The target is the DNA translocase FtsK from Alcaligenaceae, possibly just one domain of it, and the binder is a nanobody.

Target sequence: MGDPDDEPYQLAVNVVLENKVASISAIQRHLAIGYNQAARHLERMERDGIVSAMEPNGHREILWANAPA

Starting nanobody: QVQLVESGGGLVQAGDSLRLSCAASGRISSRYNMAWFRQAPGKEREFVAAIHWRVGLTYYADSVRGRFTISKDNAKNTVNLRMNSLKSEDTAIYYCAAVDVKVPVPSIRASTVDYWGQGTQVTVSS

Predicted starting complex, target first:
């Protein structure tokens, strides 16, 4: 668990890793948050190395894998 | 620049536990994830575990999942590996490693490491 001030970001990271999806719309749906907030989470994940920069084909790779169960 | 020094290795019996520590000299920046590798005699270095330095996400090789726990202490600038239920096949030199965060975690291998420690020997006798 991270810093309580980072809880919304940690939830977004969990969405990306658990669902294996690095898209704004997936984060919006799972967390019921706005487009700009979801976009900011993905940009931060890029800076943190959790997802890649957007590739020319419009996709982002997921650079981290979930911890095992 | 990051300099890595491992400690905590030794001779133990099968079933024992051991805790390795990796002290970093200098600031581990958000550019790096931290990992443990090991090298058994006559084998290549193999990935053991990784931890995301900023977020604390963990990832384990199948051979150690459930027995080993990687952890970090950002204030002490250390990365630790707690090894439980040790087996003879865990005998190896264990290396602390720093890997660029842009390397996908499932693709981490020895050639992707930017900084290595000197290693610490773990010997598990039956």

The site combines the target's helical residues Tyr9, Val13, Leu17, Arg47 and Asp48 with its loop residues Met1, Gly49, Ile50, Glu61, Leu63, Trp64 and Ala65. Numbering is sequential along each chain, not by an antibody scheme. All structures and binding outcomes here are computed, not measured. Each mutant carries swaps in the nanobody and is compared with the reference, the best design so far.

## Mutant 1

Thr58Ile changes a CDR2 residue whose backbone hydrogen-bonds to that of target Ala67. On this prediction, binding is about the same, and we keep the starting design. Ile58 loses the bond and only grazes target Trp64, so that bond seems dispensable.

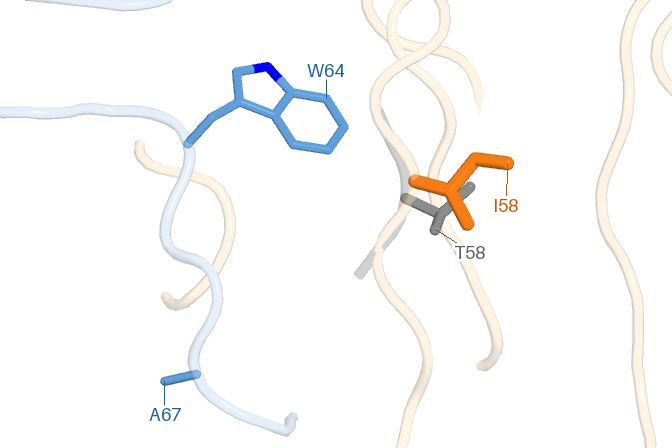
Thr58Ile near target Trp64 and Ala67, with the old side chain gray, the new one orange and target residues blue. In every panel, a dashed line is a polar contact in that particular model; the text goes by what most predictions agree on, which may be fewer bonds.

## Mutant 2

Asn33Gly removes a CDR1 side chain lying against target Trp64. The swap appears highly detrimental to predicted binding, and no reliable complex emerges. Glycine probably leaves the indole unsupported and may loosen the loop.

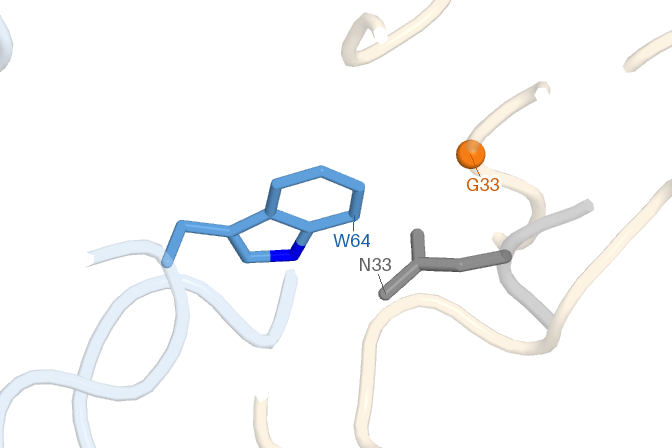
Asn33Gly beside target Trp64.

## Mutant 3

Leu57Arg/Tyr59His/Pro104Met/Val105Leu alters CDR2 and CDR3 together. Leu57 touches target Leu17, Ile50 and Trp64, Tyr59 meets target Ala65, and Pro104 and Val105 sit on target Leu63 and Trp64 respectively. Make these swaps and predicted binding drops sharply, with no dependable pose. Arginine in a greasy patch is a plausible culprit, though nothing isolates it.

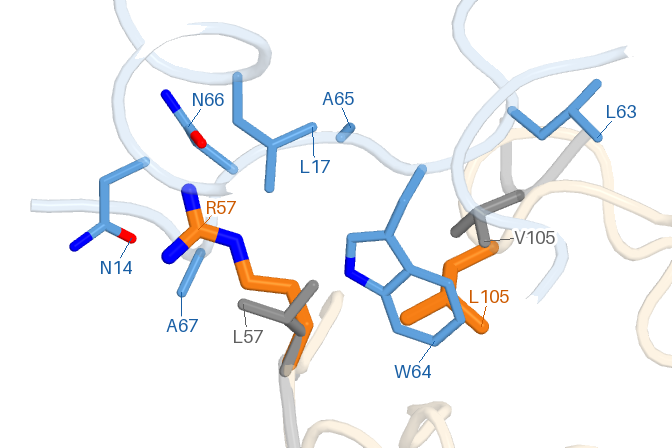
Leu57Arg/Val105Leu laid onto the earlier pose, near target Leu17, Leu63 and Trp64.

## Mutant 4

Ile51Thr/Tyr59Thr/Pro104Phe/Pro106Tyr replaces the residues meeting target Ala65 (Tyr59) and Leu63 (Pro104), plus Ile51 and Pro106, which skim target Trp64 and Leu63. This makes for a much worse predicted binder, with uncertain placement. Losing both prolines may reshape CDR3, but the swaps cannot be separated.

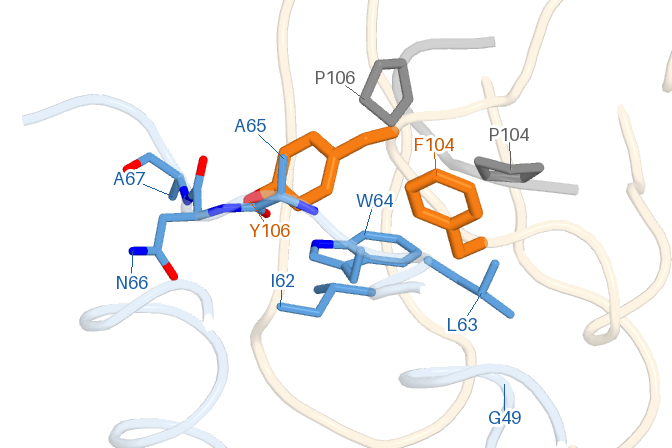
Pro104Phe/Pro106Tyr laid onto the earlier pose, near target Leu63, Trp64 and Ala65.

## Mutant 5

Leu57Phe puts a ring where leucine nestles among target Leu17, Ile50 and Trp64. The modelled association is weaker than in the reference, and the pose is unreliable. The swap stays hydrophobic, so size or shape is the likely problem.

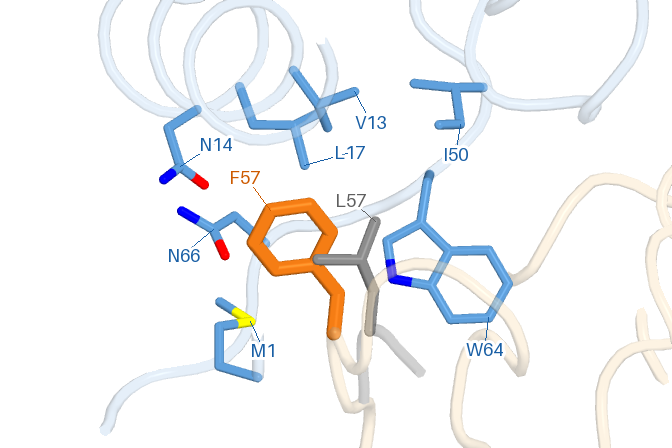
Leu57Phe among target Leu17, Ile50 and Trp64.

## Mutant 6

Lys102Arg/Val103Ile/Val105Ile/Pro106Arg reworks CDR3. Val105 pairs backbone to backbone with target Leu63 and touches target Trp64, while the others just brush Leu63. On this prediction, binding is far weaker, with no convincing complex. Added bulk could upset the backbone pairing.

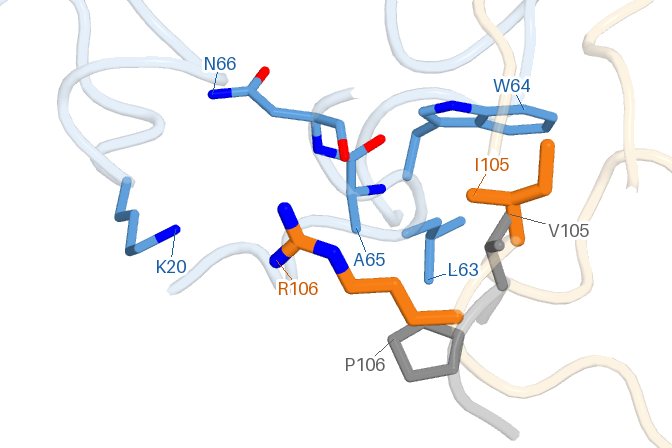
Val105Ile/Pro106Arg laid onto the earlier pose, near target Leu63 and Trp64.

## Mutant 7

Asn33Ile/Arg54Lys/Leu57Met/Tyr59Leu changes the residues against target Trp64 (Asn33), Ala65 (Tyr59) and the hydrophobic patch (Leu57), along with Arg54, which salt-bridges target Asp48 near the like-charged target Arg44. The set appears inconsequential for predicted binding and is not kept.

Ile33 and Met57 retain their partners, Lys54 touches Asp48 without the bridge, and Leu59 moves to target Trp64 and Ala67. Binder Phe47 and Ile108 gain target Pro68, and binder Pro106 gains Ala65. Gains and losses may cancel.

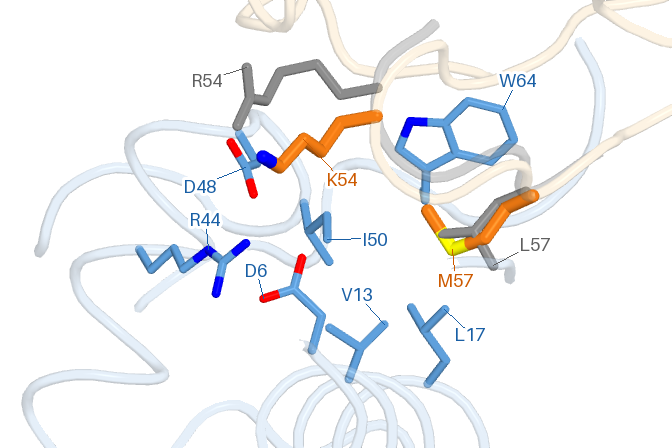
Leu57Met/Arg54Lys with target Leu17, Arg44, Asp48, Ile50 and Trp64.

## Mutant 8

Arg54Phe replaces the salt-bridge partner of target Asp48. With this swap, expected binding goes down and the docking is uncertain. Since lysine was tolerated in company, a flexible, positive side chain probably suits that carboxylate better than a nonpolar ring.

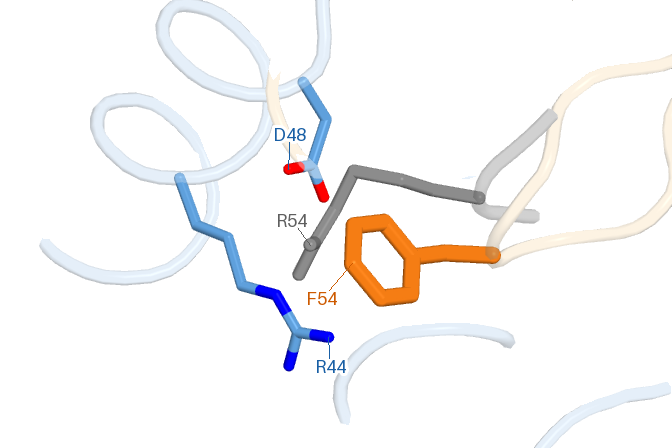
Arg54Phe near target Arg44 and Asp48.

## Mutant 9

Tyr59Phe takes the hydroxyl off the ring resting on target Ala65. It makes for an essentially unchanged predicted binder, and the reference stays. Phe59 keeps the contact, so the hydroxyl seems to add little.

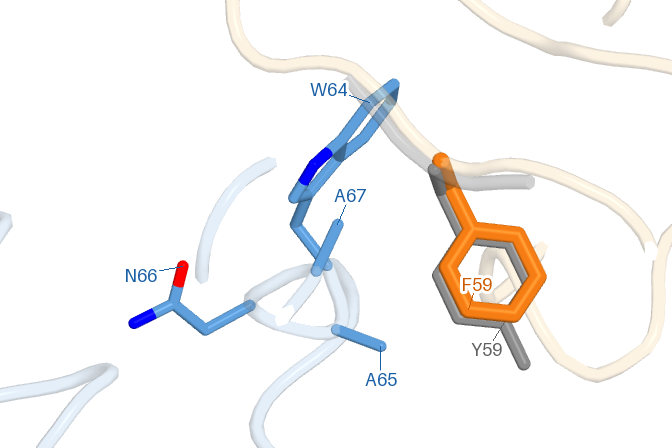
Tyr59Phe near target Trp64 and Ala65.

## Mutant 10

Leu57Thr shortens the side chain facing target Leu17, Ile50 and Trp64. The computed interaction is much weaker than in the reference, with no trustworthy pose. Threonine is probably too small and polar for this patch.

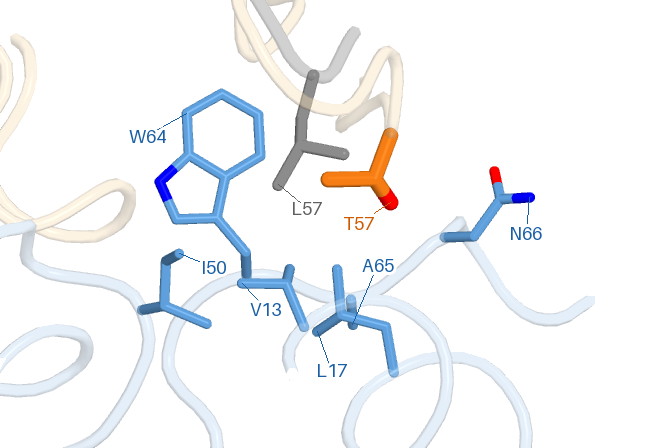
Leu57Thr among target Leu17, Ile50 and Trp64.

## Mutant 11

Asn33Met/Ala50Val/Leu57Trp/Thr58Ile enlarges three residues around target Trp64, of which Ala50 only grazes it, and replaces Thr58, the backbone partner of target Ala67. On this prediction, binding is far weaker and placement doubtful. Thr58Ile was neutral alone, so I suspect crowding by the others.

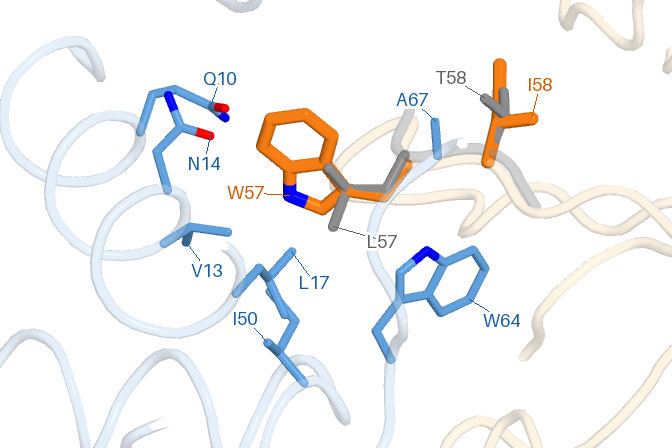
Leu57Trp/Thr58Ile laid onto the earlier pose, near target Leu17, Trp64 and Ala67.

## Mutant 12

Val55Arg changes a CDR2 residue in light contact with target Tyr9, Asp48 and Ile50. It appears very damaging to predicted binding, leaving no reliable complex. Despite the nearby acid, the space may be too tight and nonpolar for arginine.

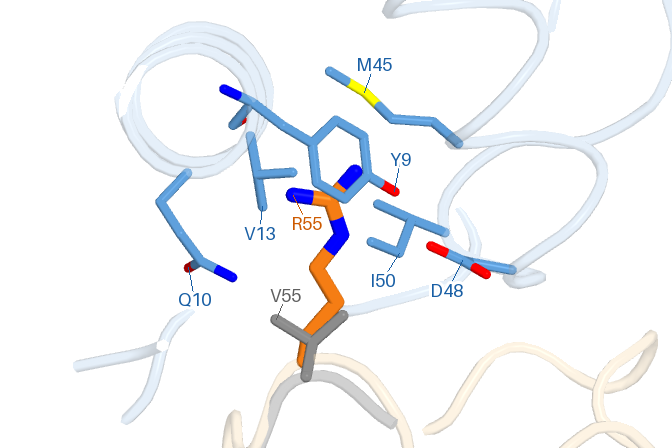
Val55Arg laid onto the earlier pose, near target Tyr9, Asp48 and Ile50.

## Mutant 13

His52Asn changes a CDR2 residue that hydrogen-bonds to the backbone of target Asp48 and leans on both Asp48 and target Trp64. Make this swap and predicted binding goes up, giving a new reference.

Asn52 keeps the hydrogen bond and the Trp64 contact, while binder Arg54 settles against Asp48 and binder Val55 against target Ile50. The smaller amide probably lets the loop seat closer.

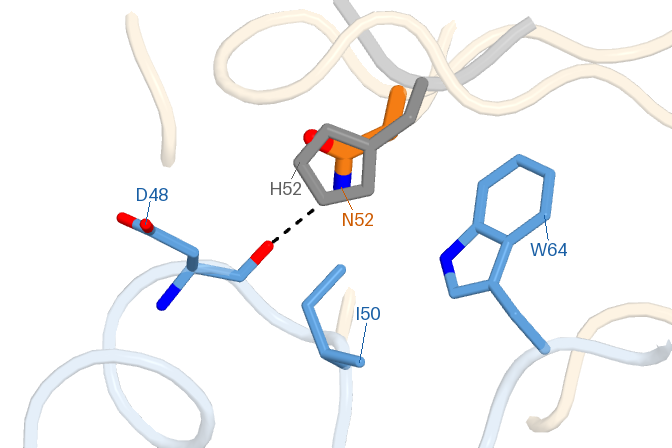
His52Asn with target Asp48, Ile50 and Trp64.

## Mutant 14

Val101Ile lengthens a CDR3 side chain lying over target Gly49. It makes for a better predicted binder and is carried forward with Asn52. Ile101 has the same partner, so the contacts don't explain the gain, though the extra carbon may cover the glycine more fully.

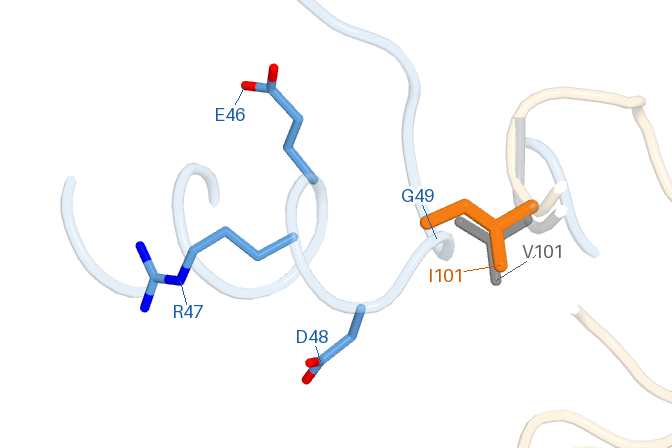
Val101Ile near target Arg47, Asp48 and Gly49.

## Mutant 15

Pro106Glu replaces a CDR3 proline that now rests on target Ala65. The predicted association is far weaker than in the reference, with an unresolved pose. Lost packing or loop rigidity could be responsible, at least with these neighbours.

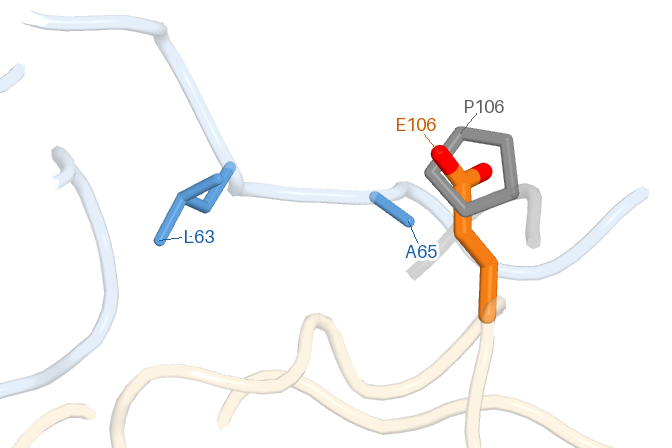
Pro106Glu near target Leu63 and Ala65.

## Mutant 16

Ile101Gln puts an amide on the side chain covering target Gly49. On this prediction, binding is weaker. Gln101 still meets Gly49, and binder Leu57 regains contact with target Ile50, so the cost probably lies in placing a polar group where a hydrocarbon fits better.

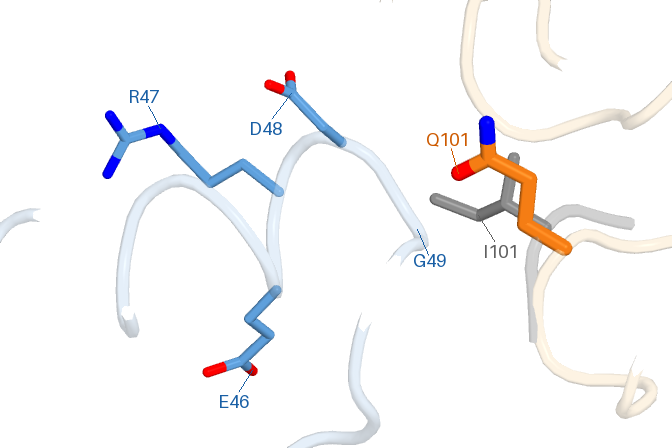
Ile101Gln near target Arg47, Asp48 and Gly49.

## Mutant 17

Ser30Gly/Asn33Thr/Leu57Ile/Pro106Glu spans all three CDRs. Ser30 skims target Arg47, Asn33 touches target Trp64, Leu57 meets target Leu17 and Trp64, and Pro106 rests on target Ala65. The set appears beneficial to predicted binding and becomes the reference.

Gly30, Thr33 and Ile57 keep those partners, Glu106 only brushes Ala65, and binder Ile101 gains target Asp48. No single swap can take credit. Pro106Glu was very costly alone, so its effect seems to depend on context, for reasons the contacts don't reveal.

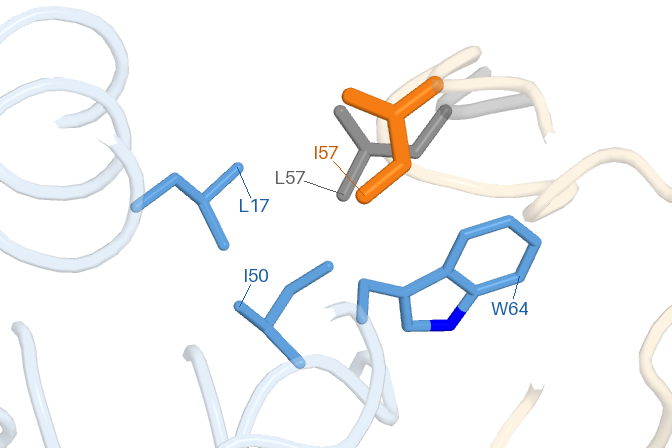
Leu57Ile with target Leu17, Ile50 and Trp64.

## Mutant 18

Ile51Tyr changes a CDR2 residue with only a glancing contact to target Trp64. With this swap, expected binding falls steeply and the pose is unreliable. Position 51 usually faces a nanobody's core, so tyrosine may distort the base of the loop.

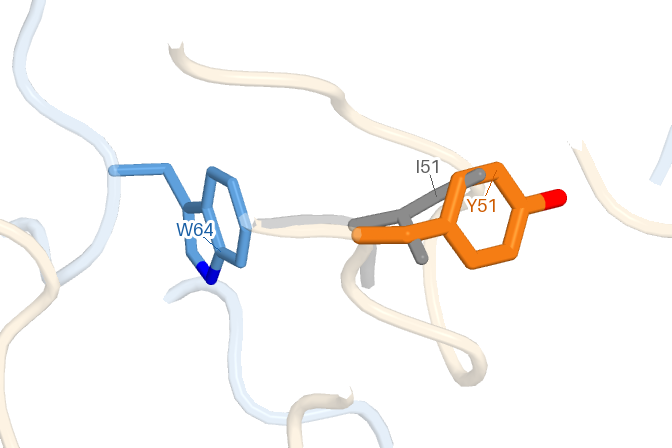
Ile51Tyr laid onto the earlier pose, near target Trp64.

## Mutant 19

Val105Ile adds a carbon to the CDR3 residue that pairs with the backbone of target Leu63 and touches target Trp64. It makes for a far worse predicted binder. The pose shifts: Ile105 loses the hydrogen bond and merely grazes Trp64 and target Asn66, while binder Ile101 leaves target Asp48. There seems to be no spare room here.

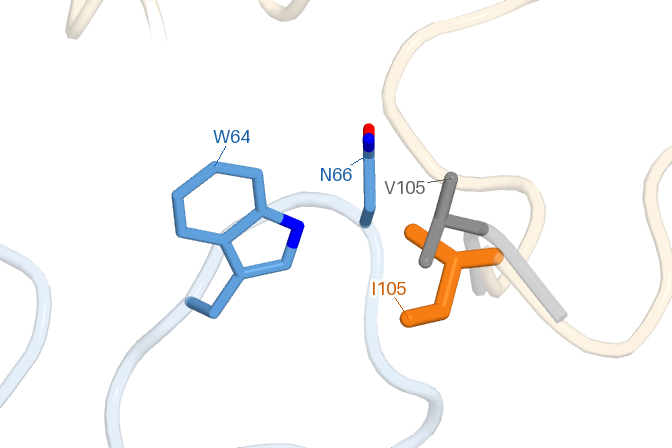
Val105Ile near target Trp64 and Asn66, with the old binder laid onto the new pose.

## What this target wants

The best design is mutant 17, carrying Ser30Gly/Asn33Thr/His52Asn/Leu57Ile/Val101Ile/Pro106Glu. Its interface is modelled with confidence, and its predicted binding is far better than at the start.

Final nanobody: QVQLVESGGGLVQAGDSLRLSCAASGRISGRYTMAWFRQAPGKEREFVAAINWRVGITYYADSVRGRFTISKDNAKNTVNLRMNSLKSEDTAIYYCAAVDIKVPVESIRASTVDYWGQGTQVTVSS

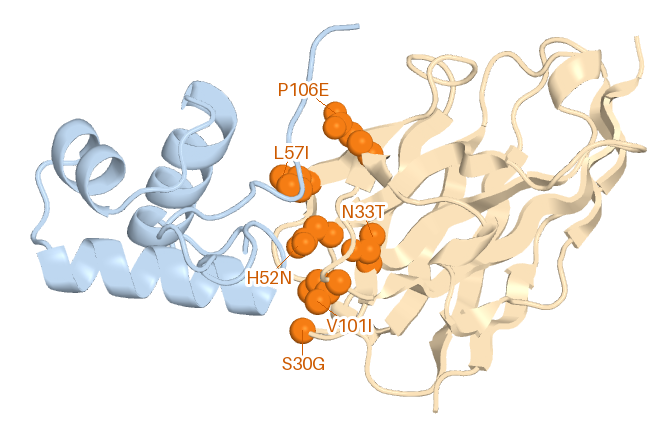
The final complex, with the target pale blue, the binder pale orange and side chains that differ from the start as orange spheres.

The predictions favor a snug enclosure of target Trp64 by binder positions 33, 52, 57, 59 and 105. Position 33 needs a modest side chain, and 57 a medium aliphatic one that also reaches target Leu17, while 59 takes tyrosine or phenylalanine. Val105 is best kept for its backbone pairing with target Leu63, with Pro104 alongside.

Around target Asp48, they favor asparagine at binder position 52 for the backbone hydrogen bond, arginine at 54 for the salt bridge, valine at 55 against target Ile50, and isoleucine at 101 over target Gly49.

They disfavor glycine at 33, tyrosine at 51, phenylalanine at 54, arginine at 55, aromatic or small polar residues at 57, glutamine at 101 and even one extra carbon at 105. Glutamate at 106 is favored only together with the swaps that accompanied it.